User: The target is Bacterial toxin 50 domain-containing protein from Mobiluncus mulieris.

Target sequence: MSKPRSNLYDYDKKEPREVRGFTTAVHYGKQIKHMPGKKGYDPSKSPVTLDIVEIQRLIDRKAGTGKWCKPNKEVIDFRQIIGFFKDDSGIFALPTTRATIHYSKTGCHLVPAAPKE

Starting nanobody: QVQLQESGGGLVQPGGSLRLSCAASGFDVNKYIMGWVRQAPGEGREWVSAISGDGDSTYYADSVKGRFTIARDNVKNTLYLLMDSLKSDDTAVYYCARAGRDSRNPDRGKVYWGQGTQVTVSS

Predicted starting complex, target first:
């Protein structure tokens, strides 16, 4: 049984890059609070309708390309539905392609943002 | 100050049509996501329809899709809901709403509602 010849194949693409000194690795515990069907899901929060693998792929591709609304928060239009934006009342739930990446020292996570006008 | 004034509600038979209007002041309707929310007797509020600020995207709840049409007039700063094929289940107070937006927290936002207009669908 042979191993891959080099660590440079798809394995190099698995290392998370950094953006403004923050890791782009998804923080599982924070992310699942926004994911219906996960143990720990908080239904008062705006839901992300992608799985963790897809979320990590989108962040890997798009992190750092958006608009920064705070030193550790970046808004990106992913140009595909990523979930539903819920306002502070929880009533006005709209499908959205936009999300904020919330960065921290231990990882990041997506929170759906209001659809583009 | 933000103000929203709904009108156009009334009593209508099943299968009938109504057009709701929402006159907005204190902001431009073309700079915000605008929408309609309704509250049936004894129930919570539910969203009905929404339109993006540029008008290119419209959204409908499954319960009204194909029967209701959201529209707006940027000159009159007015939002509309054209309601066709009305059913008894559409009986509710309908509120015009400006969806929340906060440039510092775009994943949050306070919604502004008007006082509502009653729609009653009854034979």
């Amino acid at each position: 049984m042979s191993k891959p010849r080099s660590n440079l194949y798809d394995y190099d693409k698995k290392e998370p890059r950094e953006v403004r000194g923050f890791t782009t690795a998804v923080h599982y515990g924070k992310q699942i609070k926004h994911m219906p069907g996960k143990k720990g899901y908080d239904p008062s929060k705006s839901p992300v309708t992608l799985d963790i693998v897809e979320i990590q792929r989108l962040i890997d591709r798009k992190a750092g390309t958006g608009k920064w609304c705070k030193p550790n928060k970046e808004v990106i239009d992913f140009r595909q539905i990523i979930g539903f934006f819920k306002d502070d009342s929880g009533i006005f739930a709209l499908p959205t392609t936009r999300a904020t990446i919330h960065y921290s020292k231990t990882g990041c996570h997506l929170v759906p943002a209001a659809p583009k006008e | 100050q933000v103000q929203l004034q709904e009108s156009g509600g009334g009593l209508v038979q099943p299968g009938g049509s109504l057009r709701l209007s929402c006159a907005a002041s204190g902001f431009d309707v073309n700079k915000y996501i605008m929408g309609w929310v309704r509250q049936a007797p004894g129930e919570g509020r539910e969203w009905v329809s929404a339109i993006s600020g540029d008008g290119d995207s419209t959204y409908y709840a499954d319960s009204v899709k194909g029967r209701f049409t959201i529209a707006r007039d940027n000159v009159k700063n007015t939002l509309y809901l054209l309601m066709d094929s009305l059913k008894s289940d559409d009986t509710a107070v309908y509120y015009c709403a400006r969806a929340g937006r906060d440039s510092r927290n775009p994943d949050r936002g306070k919604v502004y509602w008007g006082q509502g207009t009653q729609v009653t669908v009854s034979s």

Advisor: All structures and binding outcomes discussed here are computed predictions, not measurements.

User: Numbering each chain sequentially, what happens if the binder takes K to Y at position 31, G to D at 53 and K to F at 110?

Advisor: This mutant is predicted to bind far more weakly. K31 in CDR1 and G53 in CDR2 originally graze target E117, and K110 in CDR3 grazes target D88. The mutant has no reliable placement, perhaps because losing lysines and adding an aspartate suits these acidic neighbors poorly. The starting nanobody remains the working design.

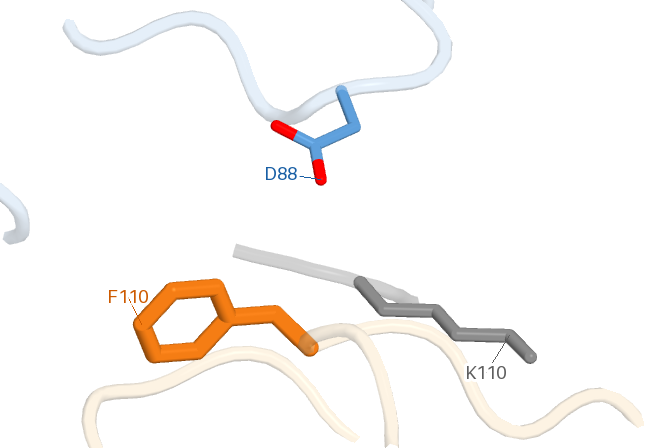
K to F at position 110 near target D88, overlaid on the earlier pose, with the old side chain gray, the new orange and the target blue. Here and below, any dashes link polar atoms that lie close in one sampled model; some don't hold up in repeat predictions, and the text doesn't count them.

User: What about V to I at position 29, S to N at 52 and S to P at 103?

Advisor: These swaps are predicted to improve binding and enter the working design. In CDR2, S52 only brushes target K116 and E117, whereas the longer N52 rests against E117. Position 29 still has no steady contact, and 103 still skims target C69. The asparagine may explain the gain, but it is not tested alone.

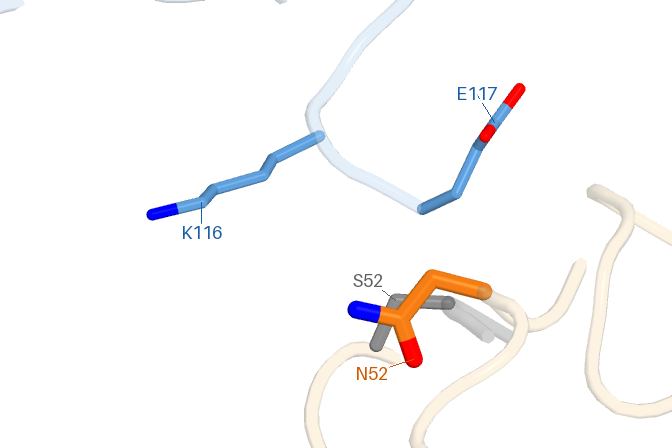
S to N at position 52, with target K116 and E117.

User: And Y to W at position 59, P to N at 106 and D to V at 107?

Advisor: A much weaker binder is expected, so the swaps are dropped. Y59 in CDR2 lies against target P95 and P115. In CDR3, P106 meets target C69 and V75, while D107 hydrogen-bonds to target T100 and H102. Valine's side chain cannot make those bonds, though with no credible pose the blame stays shared.

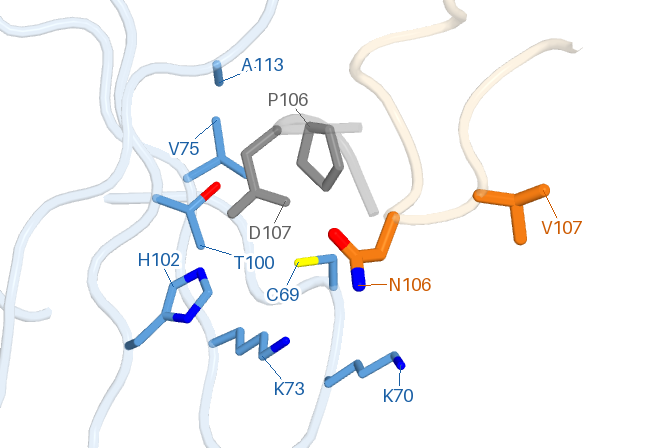
D to V at position 107 and P to N at 106, near target C69, V75, T100 and H102.

User: How do D to P at position 28, I to V at 33 and P to R at 103 fare?

Advisor: They are predicted to impair binding and are not kept. I33 in CDR1 spans target P115 and E117, but the shorter valine reaches only P115. Binder N52, V37 and A97 also lose their packing with target E117, I91 and F92, respectively. Positions 28 and 103 remain peripheral, making the valine a plausible cause.

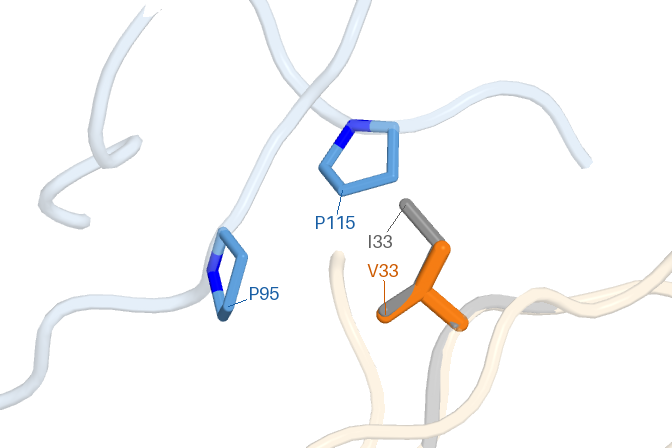
I to V at position 33, with target P95 and P115.

User: What follows from G to Y at position 35, A to Y at 50 and G to R at 109?

Advisor: The set is predicted to be very harmful, and the working design stands. Binder G35 grazes target F92, A50 sits against target L94, and the G109 backbone hydrogen-bonds to target D88. No convincing complex emerges afterward, possibly because large side chains crowd these close approaches.

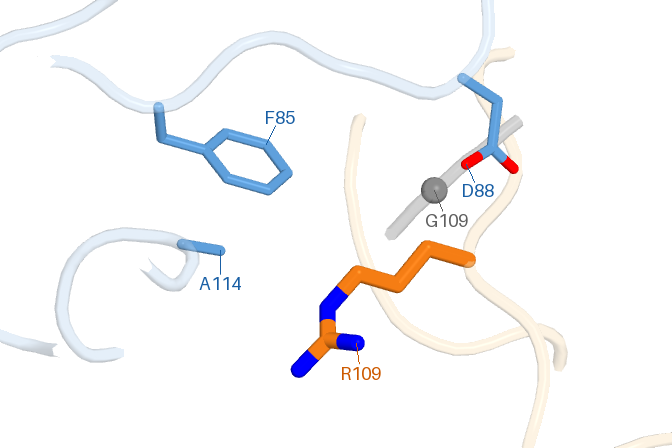
G to R at position 109, with target F85, D88 and A114.

User: Consider I to Y at position 33, R to N at 101 and R to Y at 104.

Advisor: This mutant is expected to be a far weaker binder and is set aside. Binder I33 contacts target P115 and E117, R101 in CDR3 forms a salt bridge with E117, and R104 skirts target C69 and K70. Asparagine removes the bridging charge and tyrosine may overfill position 33, but the new contacts are uncertain.

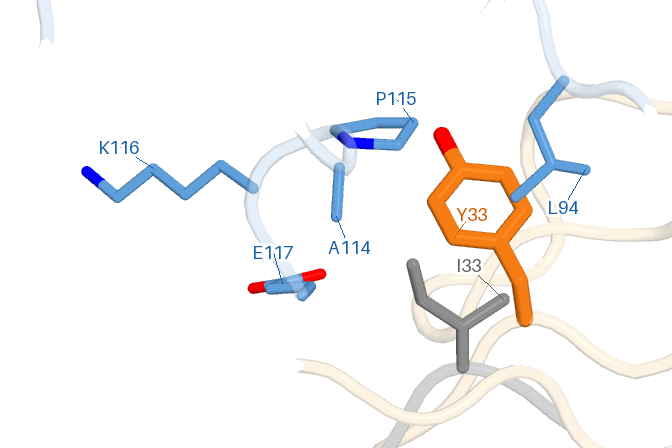
I to Y at position 33, with target L94, P115 and E117.

User: What if R to N at position 101 comes with V to K at 111?

Advisor: The pair is predicted to impair binding severely and is discarded. Binder V111 normally nestles against target D87 and F92. No dependable pose remains; a charge beside that aromatic ring could be costly, as could losing the salt bridge to target E117.

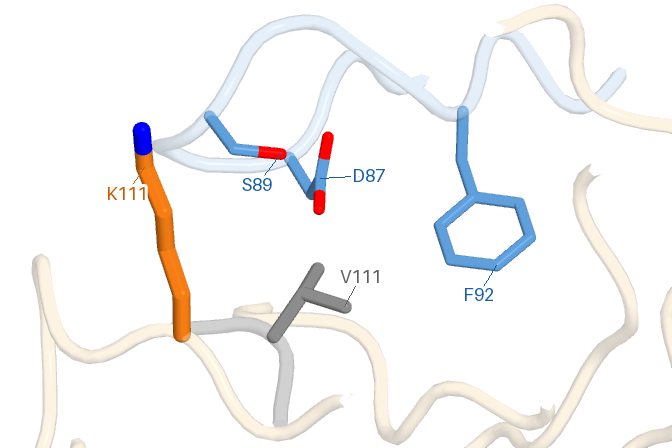
V to K at binder position 111, with target D87, S89 and F92.

User: How about I to T at position 33, N to D at 52 and R to Q at 104?

Advisor: It is predicted to bind more weakly, so nothing carries forward. Binder T33 keeps target P115 and gains a backbone hydrogen bond with K116, but neither T33 nor D52 holds target E117, which may repel the aspartate. Q104 just brushes target K70. Framework W47 also moves from target F92 and L94 to F84 and P95.

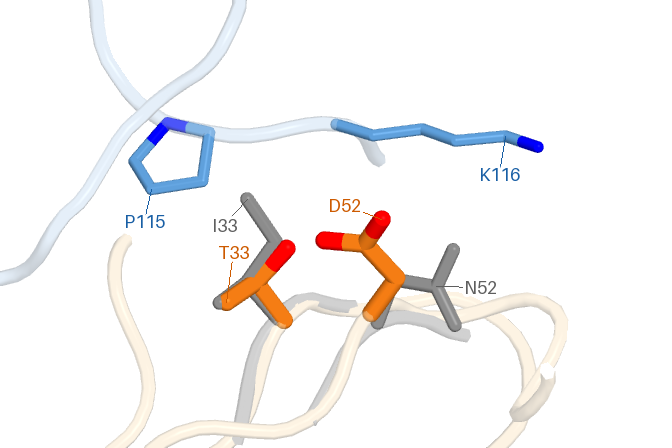
I to T at position 33 and N to D at 52, with target P115 and K116.

User: What does Y to E at position 59 do alone?

Advisor: That swap is predicted to be very harmful and is rejected. The tyrosine ring gives target P95 and P115 a broad surface to lean on, which a charged glutamate lacks. The mutant cannot be placed reliably, suggesting that this packing matters.

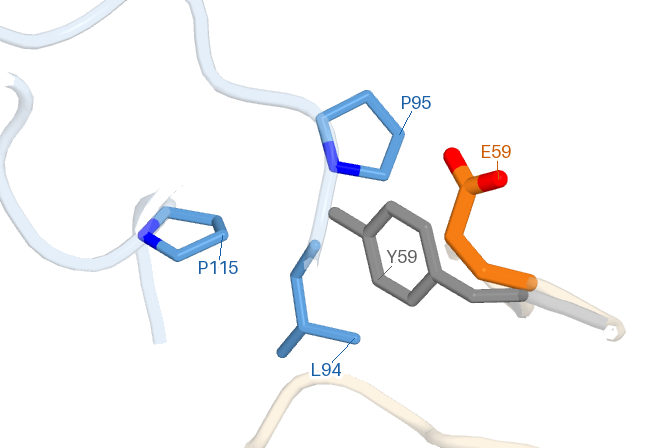
Y to E at position 59, overlaid near target L94, P95 and P115.

User: And P to Q at position 106 with G to D at 109?

Advisor: Binding is predicted to be much weaker, leaving the working design unchanged. P106 touches target C69 and V75 and makes a backbone hydrogen bond with A114, while G109 bonds to target D88. The mutant's pose is unresolved. Losing proline may loosen the loop, and aspartate would put negative charge beside D88.

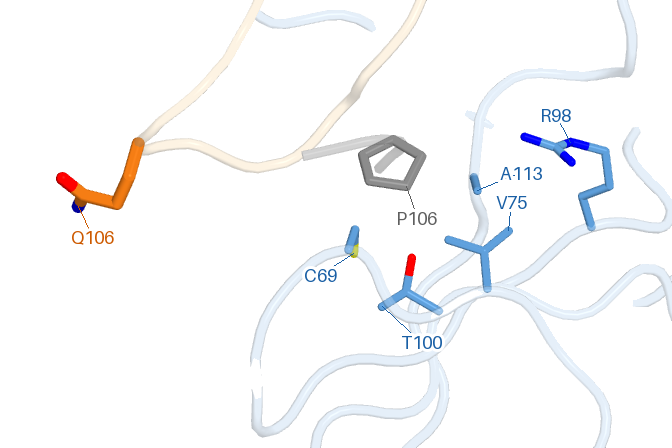
P to Q at position 106, overlaid near target C69, V75 and A113.

User: What of P to S at position 103, P to R at 106 and D to N at 107?

Advisor: These are predicted to impair binding greatly and are left behind. P103 hardly reaches target C69, so the likelier costs are replacing P106 at the nonpolar patch and altering the hydrogen bonds from D107 to target T100 and H102. There is no trustworthy pose to check this against.

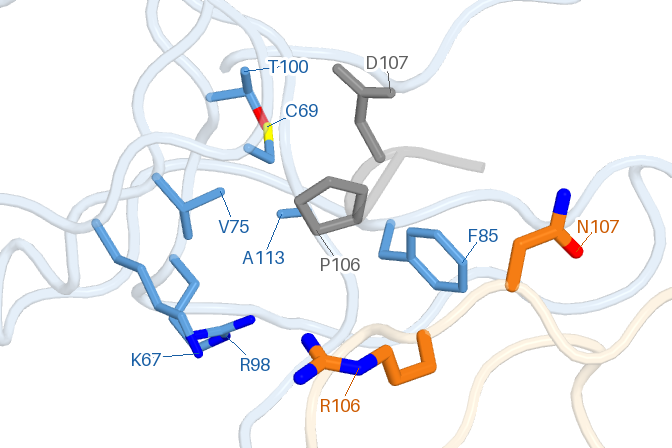
D to N at position 107 and P to R at 106, near target C69, V75, R98 and T100.

User: Suppose the swaps are G to Q at position 53, R to L at 101 and R to W at 104.

Advisor: A far weaker binder is expected, with no settled pose, and none is kept. Binder G53 and R104 touch the target only lightly, whereas R101 pairs with target E117. Leucine offers that glutamate no polar partner, although added bulk at the other sites could also matter.

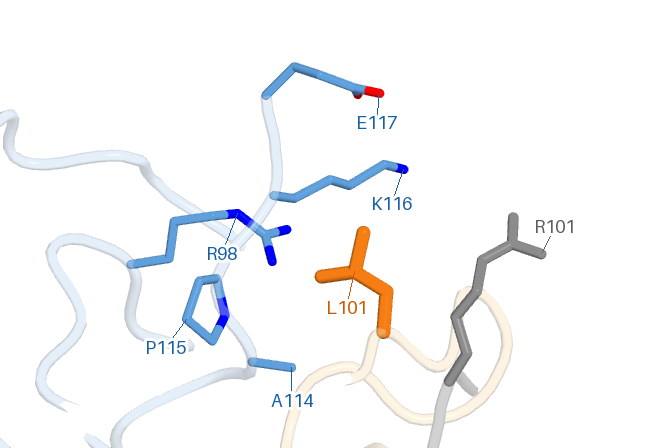
R to L at position 101, with target R98, A114 and E117.

User: What about R to H at position 101 and D to G at 107?

Advisor: This mutant is predicted to bind more tightly and becomes the working design. H101 trades the salt bridge for packing against target F85 and A114. G107 gives up target T100 and H102 for a backbone hydrogen bond to D88. The pose shifts, bringing binder A50, Y59 and A99 onto target F92, L94 and D87, respectively, while binder I33 and N52 leave target E117. With so much exchanged, the contacts do not clearly explain the gain.

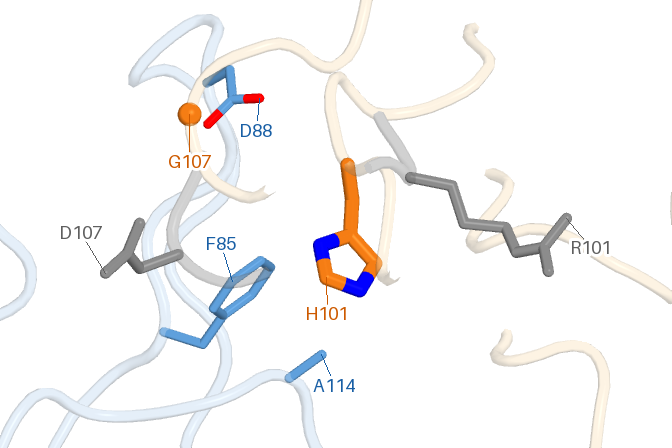
D to G at position 107 and R to H at 101, with target F85, D88 and A114.

User: How does A to R at position 99 with R to L at 108 turn out?

Advisor: The combination is predicted to be highly harmful and is not adopted. In CDR3, A99 fits against target D87 and F92, and R108 has a backbone hydrogen bond to target D88. The mutant finds no clear placement. Arginine may be too long at 99, and leucine removes a positive charge near D88.

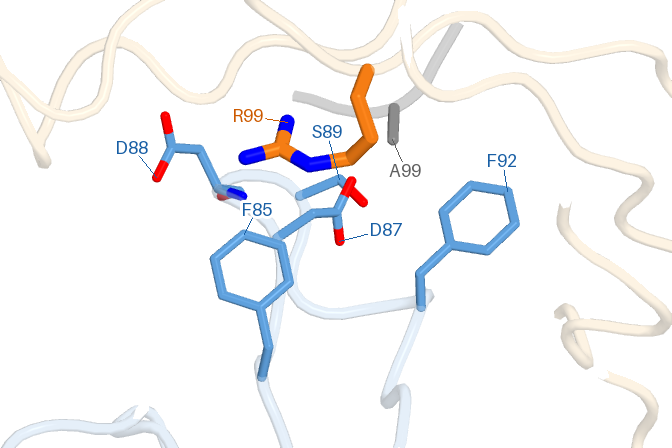
A to R at position 99, overlaid near target F85, D87 and F92.

User: And I to L at position 33, G to E at 100 and G to D at 109?

Advisor: This is predicted to bind much more weakly, so the working design holds. Binder I33 now touches target L94, G100 uses its backbone to bond with target D87 and D88, and G109 also bonds with D88. Acidic replacements probably crowd and repel those aspartates, though the resulting structure is too uncertain to show it.

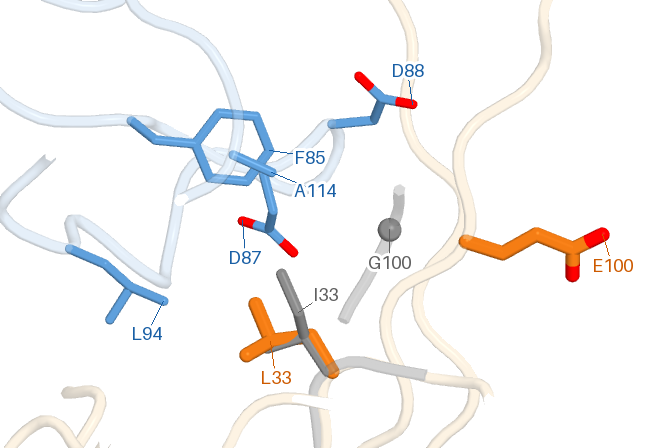
I to L at position 33 and G to E at 100, near target D87, D88 and L94.

User: What does A to I at position 99 do by itself?

Advisor: It is predicted to be helpful and joins the working design. I99 keeps target F92 but leaves D87, and binder I33, N52 and H101 all gain packing with target E117. In exchange, G100 loses its backbone bonds and A50 leaves target F92. A larger hydrophobic side chain seems to suit this aromatic patch and may reseat the binder.

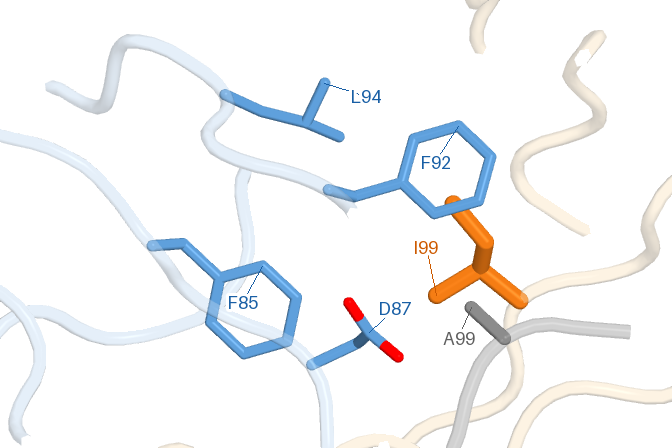
A to I at position 99, with target F85, D87, F92 and L94.

User: What happens with I to P at position 33 and R to H at 108?

Advisor: They are predicted to impair binding sharply and are dropped. I33 again spans target P115 and E117, and R108 forms a salt bridge with target D88. Proline could distort CDR1, and the shorter, mostly neutral histidine is unlikely to keep the bridge. No reliable complex is available to tell which matters.

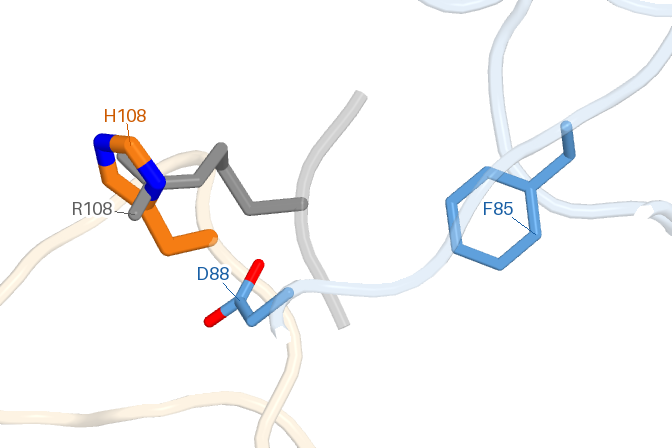
R to H at position 108, overlaid near target F85 and D88.

User: How about D to P at position 28, N to S at 52 and G to D at 107?

Advisor: This mutant is expected to be a stronger binder, and its swaps are kept. Where G107 only skims the target, D107 regains hydrogen bonds to target T100 and H102 and packs against target V111 and A113. S52 retains contact with target E117, and position 28 still has no steady partner. The aspartate is the likeliest contributor, though it is not isolated.

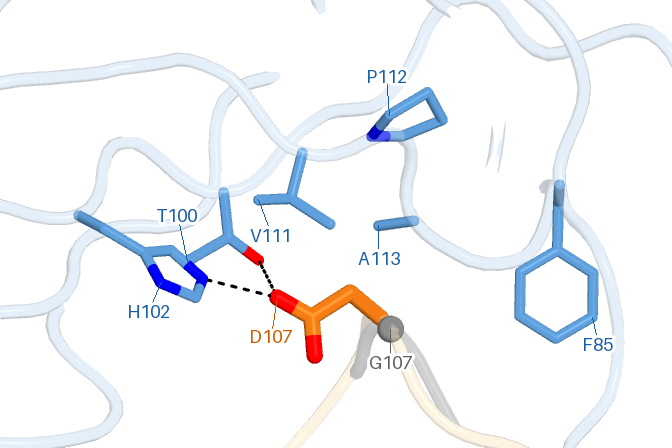
G to D at position 107, with target T100, H102, V111 and A113.

User: Which design is best overall, and what does this target want?

Advisor: The best is that working design: QVQLQESGGGLVQPGGSLRLSCAASGFPINKYIMGWVRQAPGEGREWVSAISGDGDSTYYADSVKGRFTIARDNVKNTLYLLMDSLKSDDTAVYYCARIGHDPRNPDRGKVYWGQGTQVTVSS

It is predicted to bind far more tightly than the start, and carries D to P at position 28, V to I at 29, A to I at 99, R to H at 101 and S to P at 103.

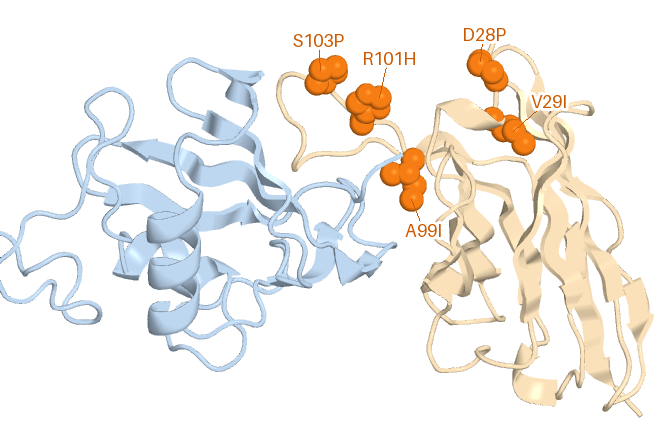
The final complex, with the target pale blue, the binder pale orange and side chains that differ from the start as orange spheres.

The predictions favor a hydrophobic face over target F85, I91, F92 and L94, built from binder V37, W47, A50, A97, I99 and V111. Isoleucine at 99 is the only gain traced to a single swap. They also favor aromatic Y59 against target P95 and P115, and I33 across P115 and E117.

In CDR3, they favor histidine at 101, which ends up hydrogen-bonded to target E117, proline at 106 against target C69 and V75, and aspartate at 107 facing target T100 and H102. Arginine at 108 and glycine at 109 hold target D88 through charge and backbone bonds.

They disfavor glutamate at 59. Less certainly, since these swaps come in groups, they argue against acids near target D87, D88 or E117, bulky residues at binder positions 35, 50 and 109, positive charges beside target F92, and replacing binder I33 or P106.